Student: The target is an acetyltransferase from Pseudomonadota: MRLGFLGRGVQALRRLFFKSISTIQVQGAPRLMQPLHSVGLGTIRIAKGVTVGYYPSPFFFSSHAYLEARHASASISIGEGTSLNNGFVAIAEHARIVVGSHCLIGTNVEIYDSDFHGLAVADRQTSLPEWAKPVVVGDHVFIGSNVKIMKGVTIGDGAVIANGAVVVKDVAPATVVGGNPARLIKELT

The starting minibinder is: SDEVAQLSEEQIKIWEGIMEALLILSDFLKKKYKGTPQEPDLNKEVEEVLEFVKEFYRYVDRVRQ

This is the structural model for those sequences.
């Protein structure tokens, strides 16, 4: 199914609007089917062949990709040939978020390097830089829709993350995990 | 091009307004990106938007003949 002329017009307007209010000029030239909102004081690098958005797919007209490298130390990088479906979110507060090459990432996937708040009541209004932990998604990873990837997680090459999973621990290469918290479902060999 | 058939005159006027907004945003962004490393990529995107705008007005010309 092809995106029609009027849909192209709506998305062109939305793409330019979000670019006009972005504070980071992304390093790279991804194919934007959907708007990309890029903000913060850090850096965002997107390798060649990356696509942002997909049609026909849920949330194509009602969402946008949101990339925030909040502090100067923070960075987000997305590897060659990775496809991001609609509504992708990555927020790096202090550390790095790395998504590898040739990944398939479903709708409304969220990746965070931080809890953004201390967990104890006394710390609730503070977010110290040392509490952030990098997130690394390897190459050829298939991430289902509505997945959340939490700080400090490494996802090995070729892993599959089932729809709706909340990933709070490392995922071994070439395995399938799912659930909240995500657990091993099977090994791929 | 593929899905522009069936616009009413009222809808055409609405979309003419959207085309003008695209042109205004394009001009703003060209100024914002001037002299930056990202300028060539921004200029390519603006060219694509301008071709889209031209495509719309070619449709309008066909409908109004």
């Amino acid at each position: 199914m092809r995106l029609g002329f009027l849909g192209r017009g709506v998305q062109a307007l939305r793409r330019l609007f979000f670019k006009s209010i972005s504070t980071i000029q992304v390093q790279g030239a991804p194919r934007l089917m959907q708007p990309l909102h890029s903000v913060g004081l850090g850096t965002i690098r997107i390798a060649k062949g990356v696509t942002v958005g997909y049609y026909p797919s849920p949330f194509f007209f009602s969402s946008h990709a949101y990339l925030e490298a909040r502090h100067a130390s923070a960075s987000i990088s997305i590897g060659e040939g990775t496809s991001l479906n609609n509504g992708f979110v990555a927020i790096a507060e202090h550390a790095r978020i790395v998504v590898g090459s040739h990944c398939l990432i479903g709708t409304n996937v969220e990746i965070y390097d931080s809890d953004f708040h201390g967990l104890a009541v006394a710390d609730r209004q503070t977010s110290l830089p040392e509490w952030a932990k990098p997130v690394v998604v390897g190459d050829h990873v298939f991430i289902g829709s509505n997945v959340k990837i939490m700080k400090g997680v490494t996802i090995g090459d070729g892993a599959v993350i089932a729809n709706g999973a909340v990933v709070v621990k490392d995922v071994a290469p070439a395995t399938v995990v799912g659930g909240n918290p995500a657990r091993l479902i099977k090994e791929l060999t | 091009s593929d899905e522009v058939a069936q616009l009413s005159e009222e809808q055409i006027k609405i979309w003419e307004g959207i085309m003008e907004a695209l042109l205004i945003l394009s001009d703003f962004l060209k100024k914002k990106y001037k002299g930056t490393p990202q300028e060539p990529d921004l200029n390519k995107e603006v060219e694509e938007v301008l071709e889209f705008v031209k495509e719309f007005y070619r449709y309008v010309d066909r409908v109004r003949q």

How does it sit?

Tutor: Every structure and binding outcome here is computed, not measured. Two binder helices lie along a helical stretch of the target. On helix 1, W15 covers target L6, G9 and V10, while L22, L25 and L29 gather around target L16. On helix 2, F52 and F56 meet target F5, and E45 and E55 form salt bridges with target K19 and R8, respectively.

Student: Does E3Q+L22F+L29K raise, lower or preserve binding?

Tutor: It lowers predicted binding sharply, leaving no reliable pose. Binder E3 originally touches target G4, L22 meets target A12, L13 and L16, and L29 meets target L16, K19 and S20. Added bulk or charge near those leucines may be responsible, but the mutations aren't separated.

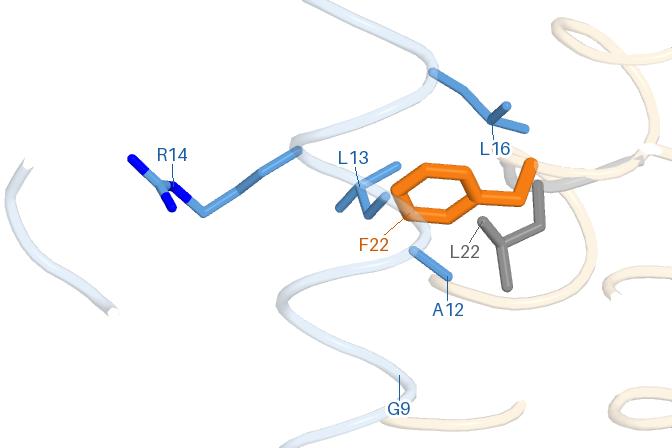
L22F laid onto the earlier pose, with the old side chain gray, the new one orange, and target A12, L13 and L16 among the residues in blue. In every panel, a dashed line is a polar contact in that particular model; the text goes by what most predictions agree on, which may be fewer bonds.

Student: Suppose S1M+I18Y+F52L were introduced. What would happen?

Tutor: Binding would probably weaken greatly. Beforehand, binder S1 has no stable contact, I18 grazes target L13, and F52 rests against target F5, R8 and G9. The variant has no dependable placement to show which change matters.

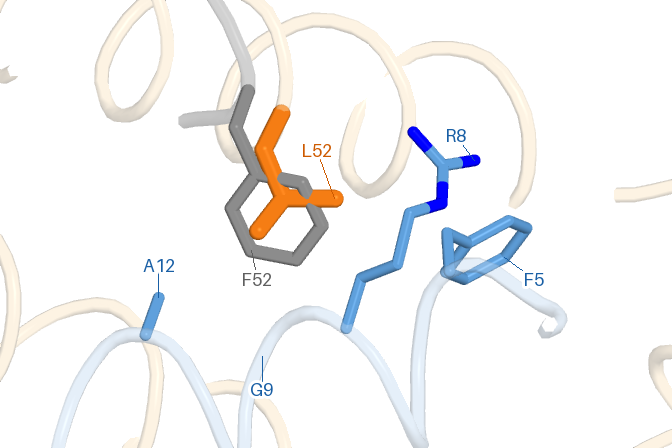
F52L beside target F5, R8, G9 and A12.

Student: What would you expect L22A to do?

Tutor: Probably weaken binding severely, with no convincing pose. Alanine is presumably too short to fill the space against target A12, L13 and L16.

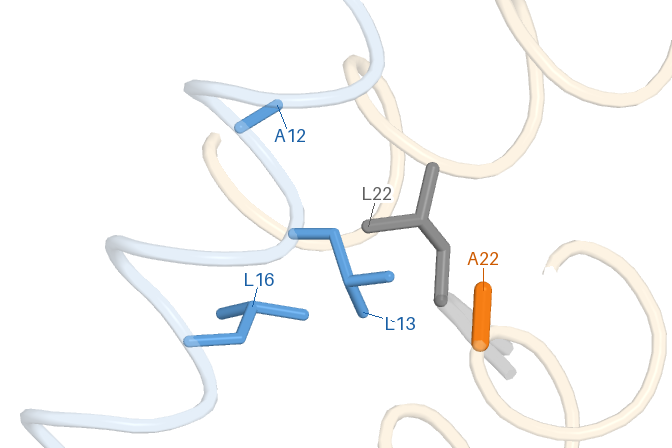
L22A beside target A12, L13 and L16.

Student: Should I prioritize S26W+F52V?

Tutor: No, predicted binding falls steeply and the pose becomes uncertain. Binder S26 only brushes target L16, so tryptophan might crowd that spot. Valine might also fall short of target F5, R8 and G9, which binder F52 reaches.

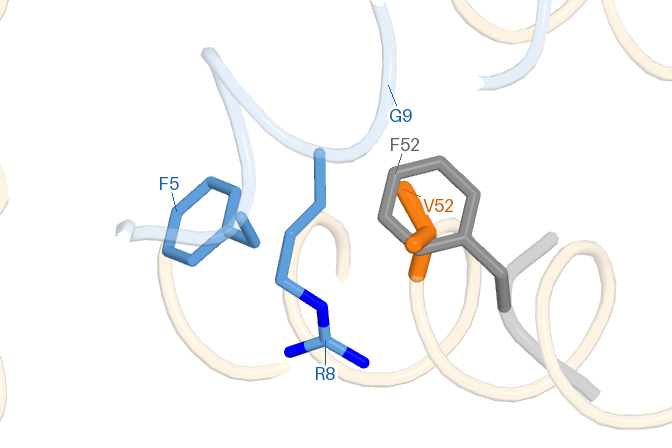
F52V beside target F5, R8 and G9.

Student: Does E45D+E55R raise, lower or preserve binding?

Tutor: It lowers modelled binding greatly, and no trustworthy pose remains. Aspartate shortens the acid that pairs with target K19, while arginine puts a positive charge where binder E55 pairs with target R8. Either could hurt.

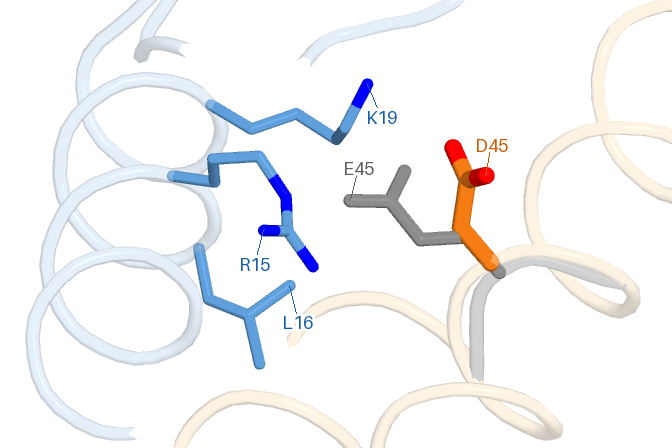
E45D laid onto the earlier pose, near target R15, L16 and K19.

Student: Suppose L29I were introduced. What then?

Tutor: Binding would probably be far weaker, with no settled pose. Isoleucine is about as large and hydrophobic as leucine, so the original contacts with target L16, K19 and S20 don't explain such a loss.

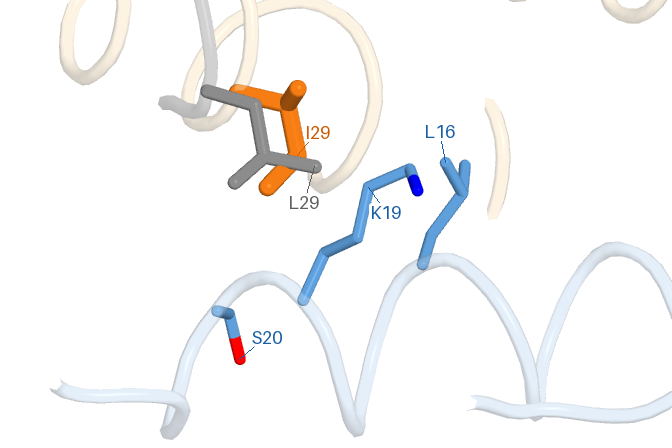
L29I beside target L16, K19 and S20.

Student: What do you expect from E3D+Y33H?

Tutor: Probably weaker binding, again without a reliable placement. Binder E3 lies against target G4, and Y33 against target K19 and Q25. Both replacements are smaller and may cover those residues less well.

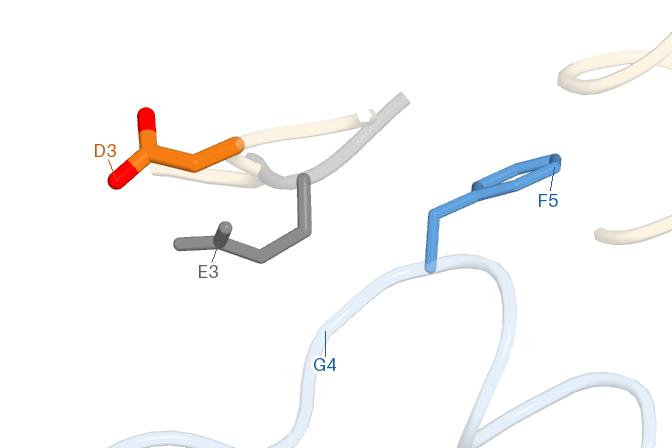
E3D beside target G4 and F5.

Student: Should I prioritize L22N+D41N+Y59R?

Tutor: Yes, predicted binding rises, and this variant replaces the starting design as the current lead. Binder N22 keeps the packing against target A12, L13 and L16 and adds a hydrogen bond to the L13 backbone. Asparagine has roughly leucine's reach, with an amide that can bond to the main chain. Binder N41 still touches target A29, R59 reaches target F5 where tyrosine had no lasting contact, and A21 now meets target L13.

Meanwhile, binder W15 loses target G9, K32 loses its bond to the target K19 backbone, and E55 loses its salt bridge with target R8. No single mutation can take the credit for the net gain.

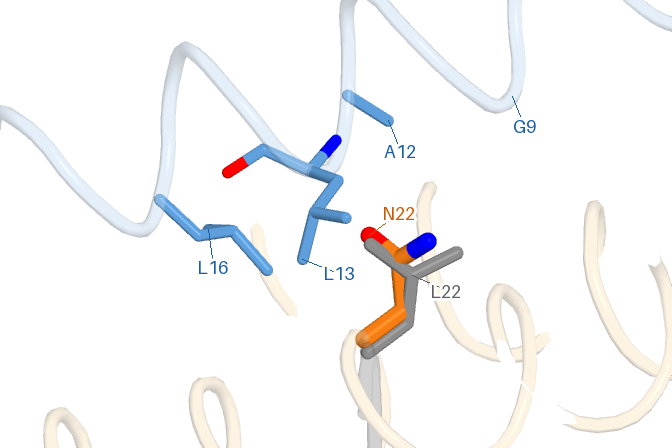
L22N beside target G9, A12, L13 and L16.

Student: Does E16K raise, lower or preserve binding?

Tutor: It roughly preserves predicted binding, so the current lead stays. Neither side chain at binder position 16 steadily touches the target, which probably explains why reversing the charge matters little.

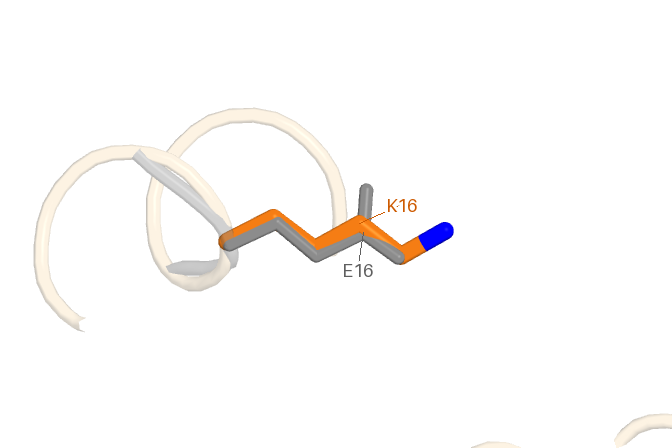
E16K, with no target residue close enough to be drawn.

Student: Suppose W15A were introduced. How would binding respond?

Tutor: It would probably weaken drastically, leaving no credible pose. The broad ring of binder W15 covers target L6 and V10, a hydrophobic patch that a methyl group would presumably leave exposed.

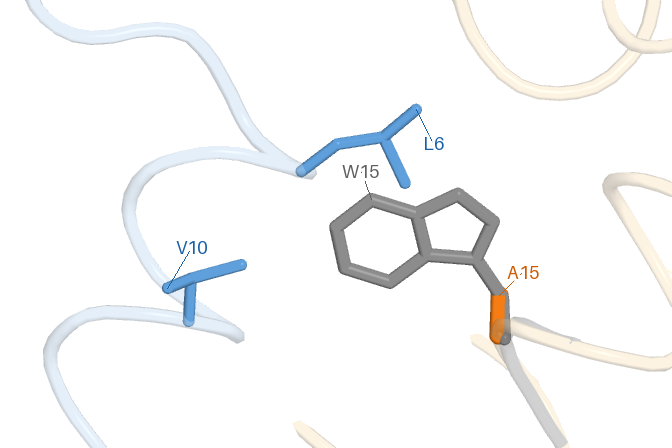
W15A laid onto the earlier pose, near target L6 and V10.

Student: What would L29V+Q38N do, if anything?

Tutor: Probably little, so it isn't carried forward. Binder V29 keeps target K19 and S20 but loses L16, while N38 keeps target Q25 and adds a hydrogen bond to the V26 backbone. Backbone bonds also appear from binder N22 to target G9 and from binder K32 and Y33 to target K19, although Y33 stops packing there. The new bonds may offset the lost packing.

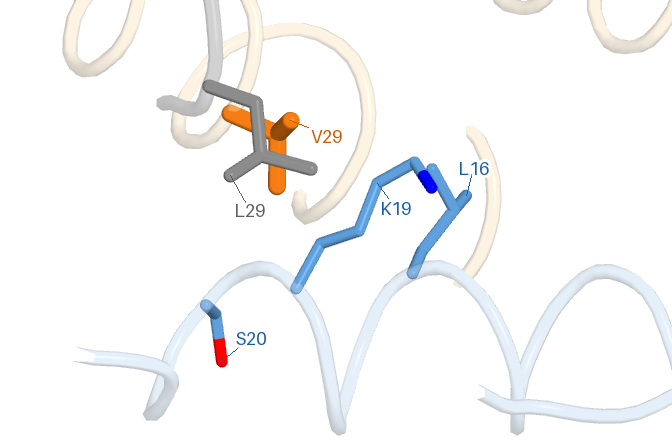
L29V beside target L16, K19 and S20.

Student: Should I prioritize E45N?

Tutor: No, computed binding drops heavily, with no dependable pose. In the current lead, binder E45 forms salt bridges with target R15 and K19. Asparagine is neutral and shorter, so the loss likely reflects charge, reach or both.

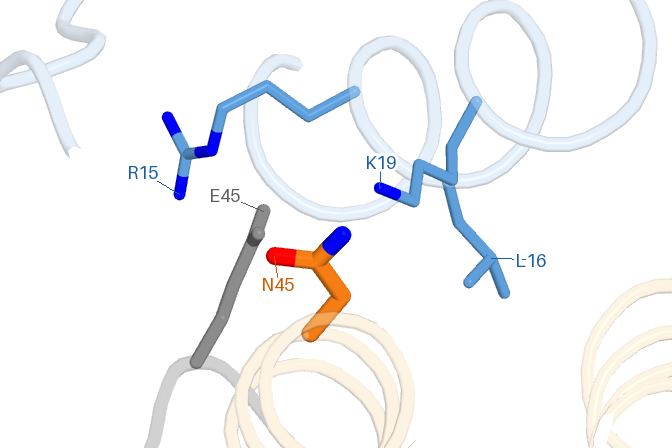
E45N beside target R15, L16 and K19.

Student: Does F52L alone raise, lower or preserve binding?

Tutor: It raises predicted binding and joins the current lead. Leucine keeps the contacts with target F5, R8 and G9, and binder N22 gains a hydrogen bond to the target G9 backbone. Perhaps the smaller side chain lets the helices settle while still reaching the target. The earlier loss with S1M+I18Y+F52L may therefore stem from its other mutations or its different background.

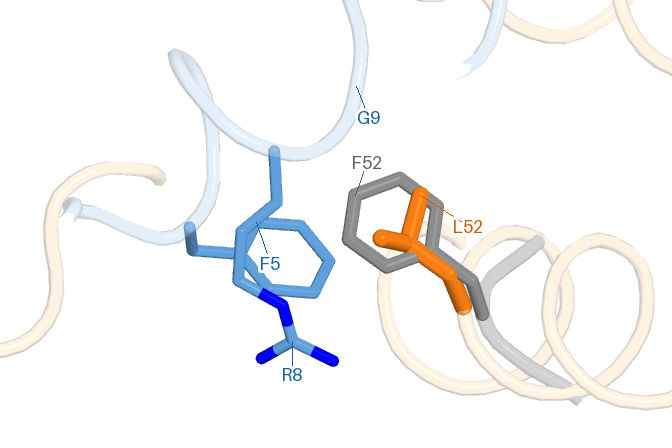
F52L beside target F5, R8 and G9.

Student: Suppose N41M+R59W were introduced. What would happen?

Tutor: Binding would probably weaken greatly, and the pose becomes unreliable. In the current lead, binder N41 touches target A29 and hydrogen-bonds to the target G28 backbone, while R59 lies against target F5. Methionine lacks the amide, and tryptophan may fit poorly, but their effects can't be told apart.

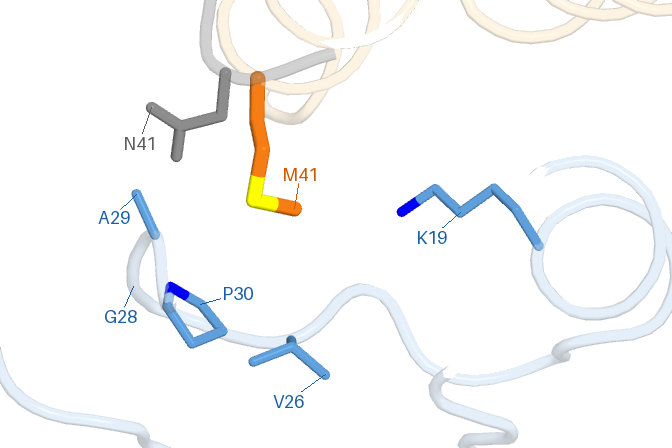
N41M near target V26, G28, A29 and P30.

Student: What would you expect from A21M+K32R?

Tutor: Probably stronger binding, making this the current lead. Binder M21 meets target L13 as alanine did, but offers more hydrophobic surface. Binder K32 bonds to the backbone of target S20 and S22, whereas R32 bonds to that of K19 and S20 and also rests against S20. Arginine may suit the exposed carbonyls at this helix end, though either mutation could drive the gain.

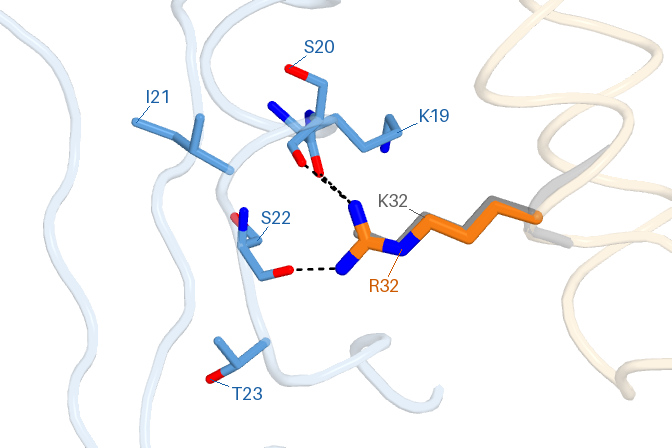
K32R near target K19, S20 and S22.

Student: Should I prioritize R59D?

Tutor: No, predicted binding falls, so R59 stays. Aspartate only skims target F5, and although binder E55 regains its salt bridge with target R8 and N41 bonds to the target G28 backbone, these apparently don't make up for arginine's packing.

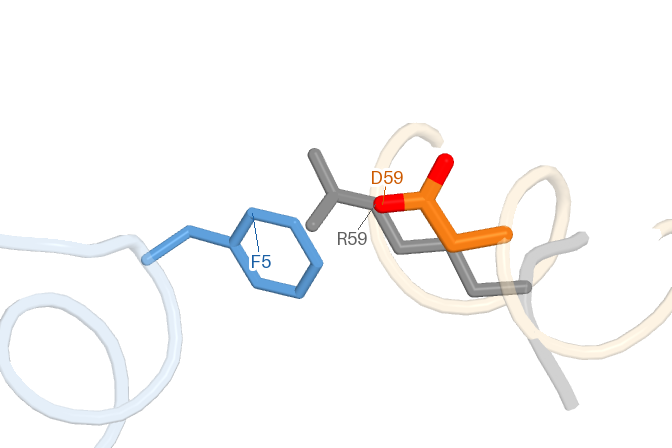
R59D beside target F5.

Student: Which design is best overall?

Tutor: The one carrying A21M+L22N+K32R+D41N+F52L+Y59R, which is predicted to bind far better than the start and has a confidently modelled interface.

Its sequence is: SDEVAQLSEEQIKIWEGIMEMNLILSDFLKKRYKGTPQEPNLNKEVEEVLELVKEFYRRVDRVRQ

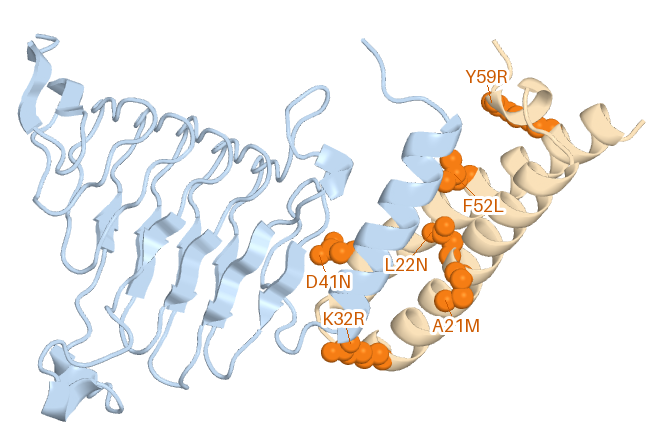
The final complex, with the target pale blue, the binder pale orange, and side chains that differ from the start as orange spheres.

Student: So what does this target want from a binder?

Tutor: The predictions favor hydrophobic cover along the target helix, supported by well-placed polar groups. Single mutations point to a large aromatic at binder position 15 over target L6 and V10, glutamate at 45 for target R15 and K19, and leucine at 52 beside target F5, R8 and G9. Binder position 22 wants more reach than alanine offers, and 29 prefers leucine to isoleucine, although valine is tolerated alongside Q38N.

With less certainty, since they arrive in combinations, the predictions also favor binder N22 and R32 bonding to the target backbone, and M21 against target L13. At binder position 59, arginine does better than aspartate beside target F5. Avoid trimming binder positions 15 or 22 to alanine or giving 45 a short neutral side chain, and expect little from a charge swap at a noncontacting position such as 16.